# Interface mutations in a minibinder against a grass glutathione S-transferase

The starting design was a 65-residue, three-helix minibinder modelled against a glutathione S-transferase from the grass family, Poaceae. Its first and third helices supplied most of the interface.

Target sequence: MPTPRLQLHSPLRTLRGMVGGDKAHAAEQVSAALRQLEEAFVECSCGKPYFGGDDVGFLDIVVGSYIGWFGAAERIAGLPVLDEVRTPRLAAWAVRFCAHEAVGDLVPDAARLVEFGEVLRAALAANASSRP

Starting design: MKKLTKKEIREVLDFFFDFLQPLFNGEPSPEMKKKLKKIAKKYGKFFSTKKQKKLLKEIVSALLN

Helix 1 ran across target I61, S65 and L106 toward W69 and H9. Helix 2 touched target F58, and helix 3 lay against target L59 and V62.

All structures and outcomes here were computed by prediction, not measured in an assay. Mutations were made only in the binder, and each mutant was compared with the baseline, the best design up to that point.

## 1. Positions 10 and 47

The binder with R to I at position 10 and F to G at position 47 was predicted to underperform the starting design by a wide margin. I10 still touched target A102 and L106, but lacked arginine's salt bridge to D105 and hydrogen bond to the A102 backbone. G47 lost a backbone hydrogen bond with target F58, perhaps because glycine loosened the loop. Either loss could have dominated.

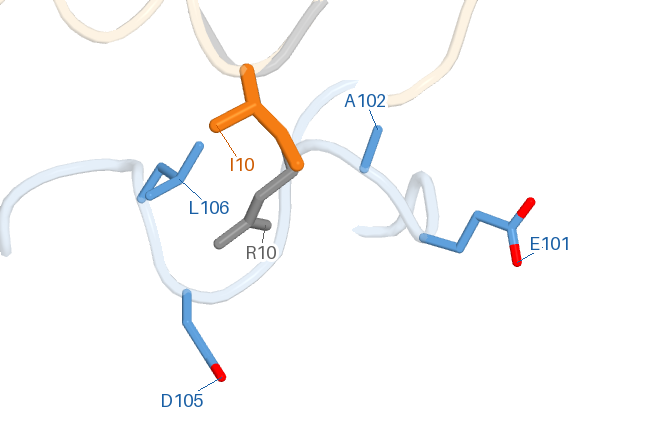
R to I at position 10 near target A102, D105 and L106, with the old side chain gray, the new one orange and target residues blue. These views use one predicted model apiece and draw its polar contacts as dashes; some don't hold up in repeat predictions, and the text doesn't count them.

## 2. Positions 4, 16 and 52

The computed outcome of L to S at position 4, F to H at position 16 and Q to Y at position 52 was strongly negative for binding. The original residues had covered the target surface around G57, F58, L59 and V62. The mutant could not be placed reliably on the target, so weaker hydrophobic packing or crowding by tyrosine remained conjecture.

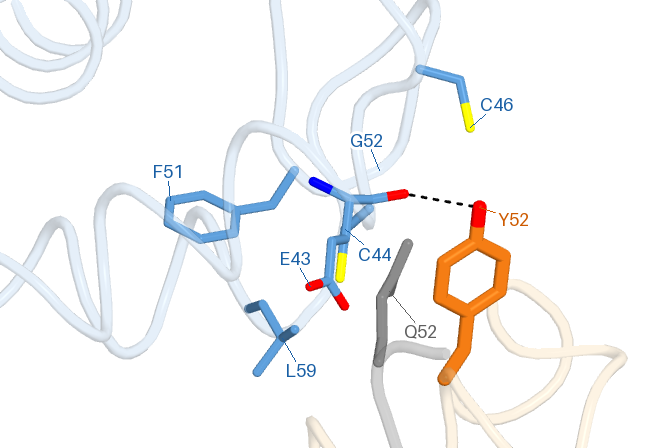
Q to Y at position 52 near target C44, F51 and L59.

## 3. Positions 13 and 24

As a result of L to F at position 13 and F to Q at position 24, much predicted affinity was lost. Binder F24 had nestled among target H9, L12, Y66 and W69, a site the polar glutamine only grazed. The bulkier F13 reached target V107, while binder R10 lost its hold on target A102, suggesting a shift in helix 1.

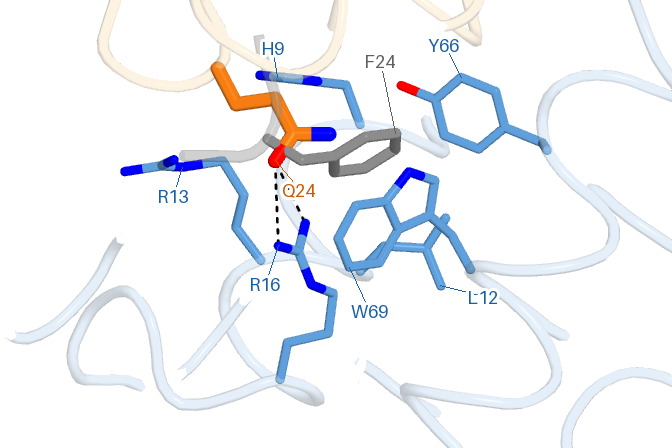
F to Q at position 24 near target H9, L12, Y66 and W69.

## 4. Positions 17 and 63

F to M at position 17 with L to F at position 63 likely left modelled complex formation about the same, and the baseline was retained. M17 met the same target residues as the ring had: S65, L106, V107 and P108. F63 added contact with target Y66 without evident benefit.

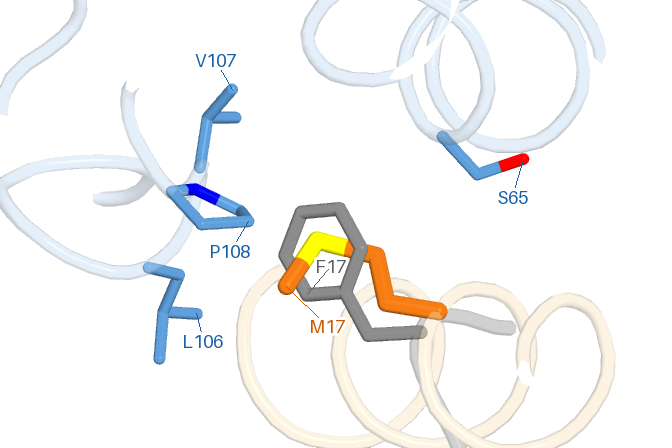
F to M at position 17 beside target S65, L106, V107 and P108.

## 5. Positions 17 and 51

F to N at position 17 with K to A at position 51 appeared to improve predicted binding, and both were carried forward. In helix 1, N17 gave up some packing but hydrogen-bonded to the backbone of target L106. In helix 3, the small A51 settled against target E43 and C44, which lysine had only brushed. The new bond, the closer fit or both may have helped.

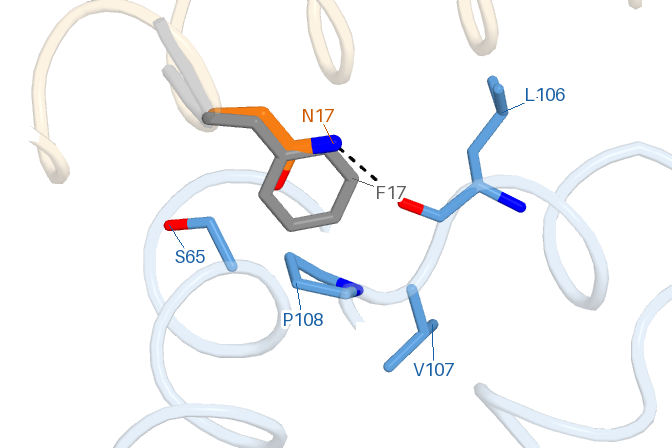
F to N at position 17 beside target S65, L106, V107 and P108.

## 6. Positions 4, 21 and 59

The binder with L to M at position 4, Q to F at position 21 and I to L at position 59 was predicted to outbind the baseline, and replaced it. The flexible M4 reached beyond target G57 to F58 and I61. F21 set an aromatic ring against target W69 and F116, where an amide had been. Binder L59 kept target V62 and added L6 and V63. Broader hydrophobic coverage was a plausible cause, though no mutation was tested alone.

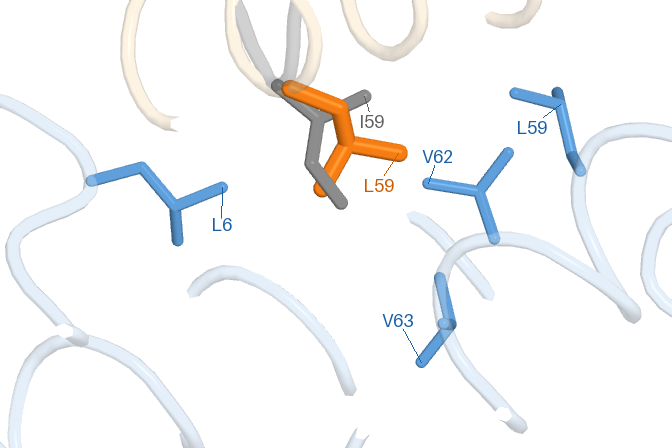
I to L at position 59 near target L6, V62 and V63.

## 7. Positions 13, 24 and 62

Against the new baseline, the computed effect of L to F at position 13, F to Q at position 24 and A to H at position 62 was negative for binding. Q24 no longer packed against target H9 or Y66. F13 touched more of the target, and H62 hydrogen-bonded to target Y66, but these additions brought no net benefit.

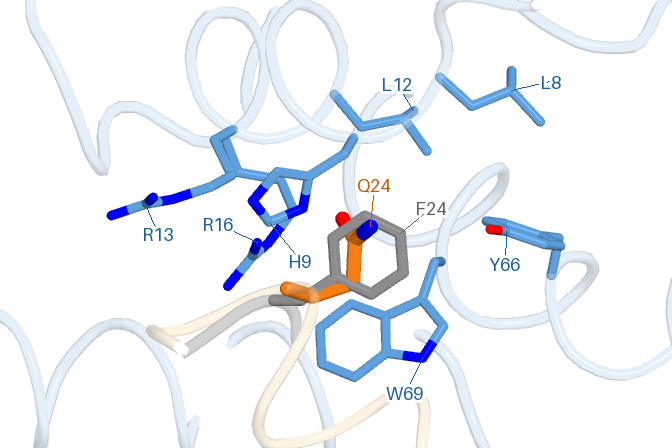
F to Q at position 24 near target H9, R16, Y66 and W69.

## 8. Positions 13 and 58

With L to F at position 13 and E to R at position 58, predicted affinity fell. In helix 3, R58 gained hydrogen bonds to target Q36 and the P4 backbone. F13 exchanged target V103 for F97 and V107, and binder R10 lost its hydrogen bond to target A102. The larger ring may have displaced this arginine, one helical turn away.

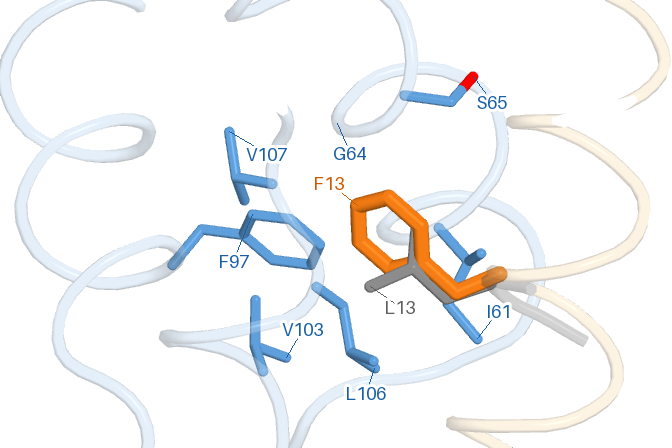
L to F at position 13 among target I61, F97, V103 and L106.

## 9. Positions 20, 24 and 55

L to Y at position 20, F to Y at position 24 and L to F at position 55 were expected to disfavor complex formation strongly. Y20 hydrogen-bonded to target S65 and the V62 backbone but left W69, while Y24 lost target H9, L12 and Y66. F55 broadened its packing. The new polar bonds probably did not repay the disrupted fit at the end of helix 1.

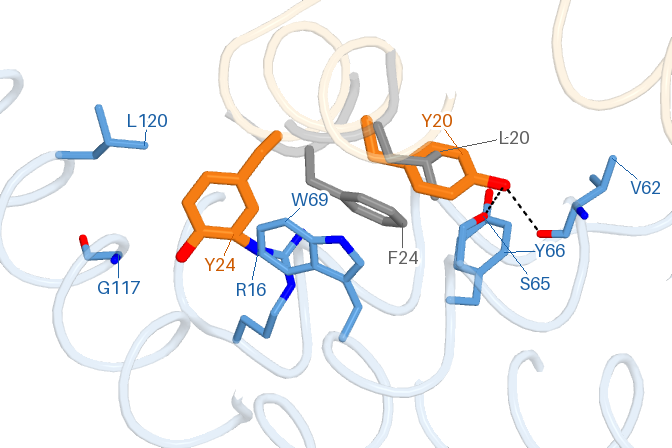
F to Y at position 24 and L to Y at position 20 near target R16, S65, Y66 and W69.

## 10. Positions 21, 23 and 56

F to L at position 21, L to N at position 23 and L to E at position 56 appeared to impair predicted binding severely. L21 kept the same partners, and N23 hydrogen-bonded to target H9 in place of packing against it. E56 lost target F58 and put a charge beside target L59. Stripping water from that carboxylate on a nonpolar surface was a plausible cost.

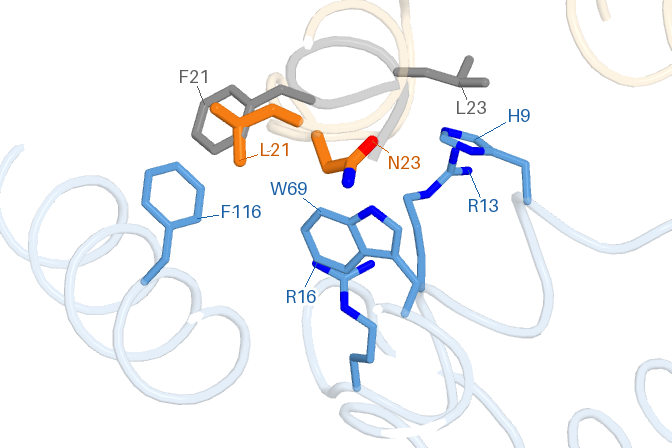
F to L at position 21 and L to N at position 23 near target H9, W69 and F116.

## 11. Positions 20 and 62

The mutant with L to V at position 20 and A to H at position 62 was predicted to bind less well than the baseline. The shorter V20 retained target Y66 but no longer reached S65 or W69, possibly leaving a gap. H62 spread along target L6 through H9, where alanine had offered only a backbone hydrogen bond.

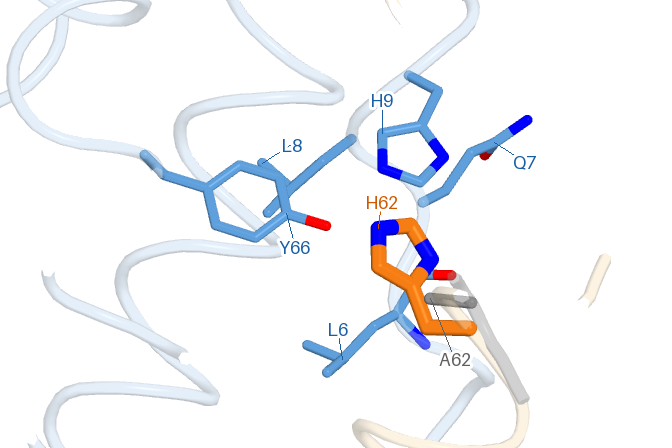
A to H at position 62 beside target L6, Q7, L8 and H9.

## 12. Positions 13 and 62

The computed result of L to F at position 13 with A to H at position 62 was negative for binding. Both larger side chains gained contacts, but binder R10 stopped packing against target A102, and binder L59 left target L6, suggesting crowding. Mutant 7 had fared similarly, so its decline could not be assigned to its additional mutation at position 24.

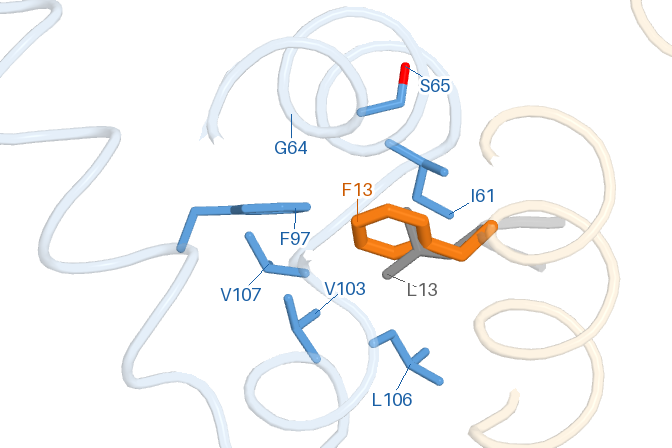
L to F at position 13 among target I61, S65, F97 and V107.

## 13. Positions 4, 24 and 55

Following M to A at position 4, F to L at position 24 and L to Q at position 55, predicted affinity dropped sharply. A4 lost target G57, F58 and I61, L24 lost target Y66, and Q55 lost target F51 and L59. Smaller or more polar side chains thus thinned the packing at both ends of the interface, which probably explained the drop.

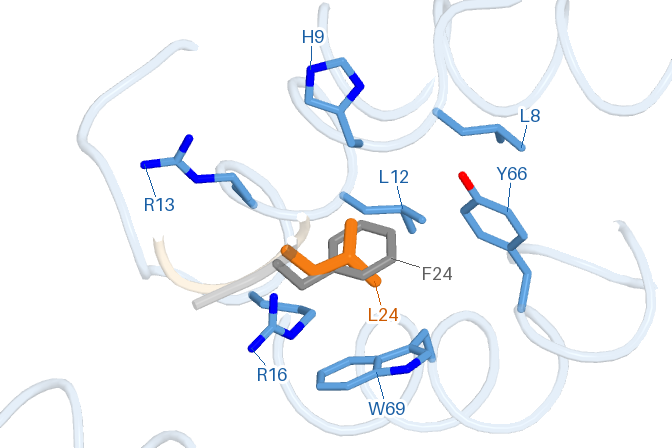
F to L at position 24 near target H9, L12, Y66 and W69.

## 14. Positions 10, 21 and 23

R to M at position 10, F to M at position 21 and L to K at position 23 likely disfavored the modelled complex. The uncharged M10 touched target L106 but gave up the polar links to A102 and D105. M21 stayed against target W69 and F116. K23 and the neighboring binder F24 both left target H9, suggesting that the end of helix 1 had moved.

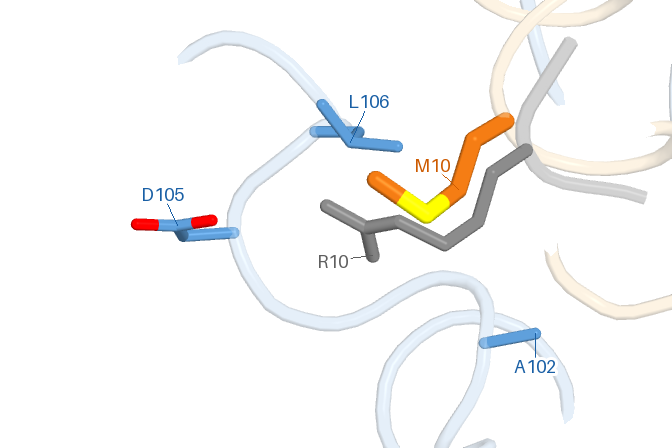
R to M at position 10 near target A102, D105 and L106.

## 15. Positions 2, 3 and 16

K to E at position 2, K to Q at position 3 and F to N at position 16 appeared to weaken predicted binding greatly. Positions 2 and 3 had little or no target contact before or after. Binder F16 had rested on target F58 and V62, whereas the small, polar N16 scarcely reached the surface. Loss of the ring was the likeliest cause, although the altered charge could have contributed.

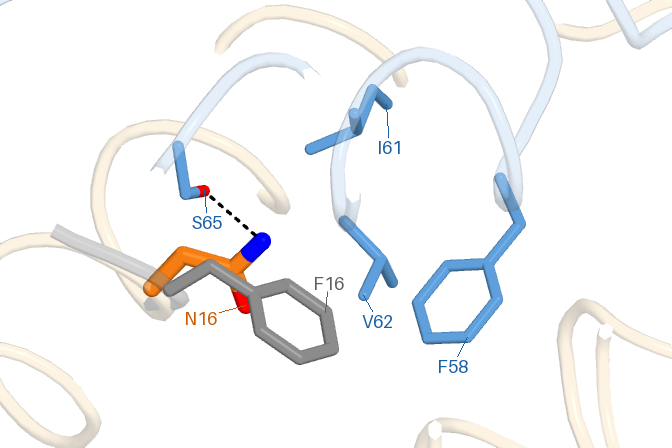
F to N at position 16 near target F58, I61, V62 and S65.

## 16. Positions 4, 16 and 21

The binder with M to Y at position 4, F to Y at position 16 and F to M at position 21 fell far below the baseline in predicted binding. Y4 lost target I61, and binder M1 left target G57 and L59, while Y16 and M21 kept their predecessors' partners. These modest changes did not fully explain so large a decline. Burying the Y16 hydroxyl against target F58 and V62 may have been costly.

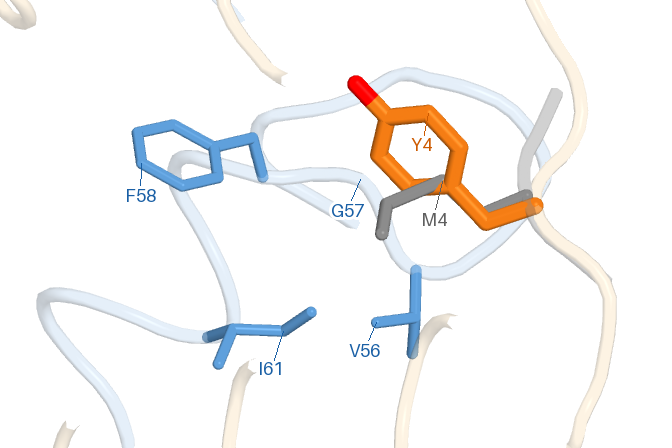
M to Y at position 4 near target V56, G57, F58 and I61.

## The best design and what the target favored

Mutant 6 was the best overall, with a confidently modelled interface and far better predicted binding than the starting design. It combined N17 and A51 from mutant 5 with M4, F21 and L59.

Final design: MKKMTKKEIREVLDFFNDFLFPLFNGEPSPEMKKKLKKIAKKYGKFFSTKAQKKLLKELVSALLN

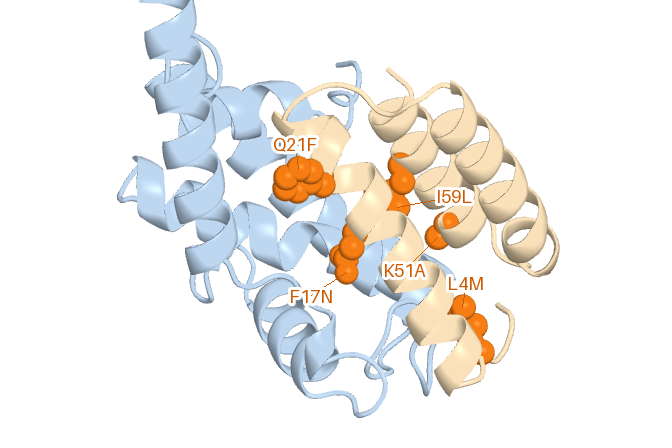
The final complex, with the target pale blue, the binder pale orange and side chains that differ from the start as orange spheres.

Because mutations always came in groups, preferences at individual positions were inferences. The predictions favored nonpolar cover of target F58, L59, I61 and V62, supplied by binder M4, F16, L55, L56 and L59. Around target W69, they favored binder L20 with aromatic rings at positions 21 and 24. Polar side chains suited sites with a defined partner: binder R10 with target D105 and the A102 backbone, and binder N17 with the target L106 backbone. A small residue suited position 51.

The predictions argued against shrinking the central hydrophobic side chains or giving them charges, amides or hydroxyls. Every mutant that lost binder R10, or carried F13 or H62, was also predicted to bind less well. The favored design matched side-chain size to each site, since extra contacts from bulkier residues often came with lost contacts nearby.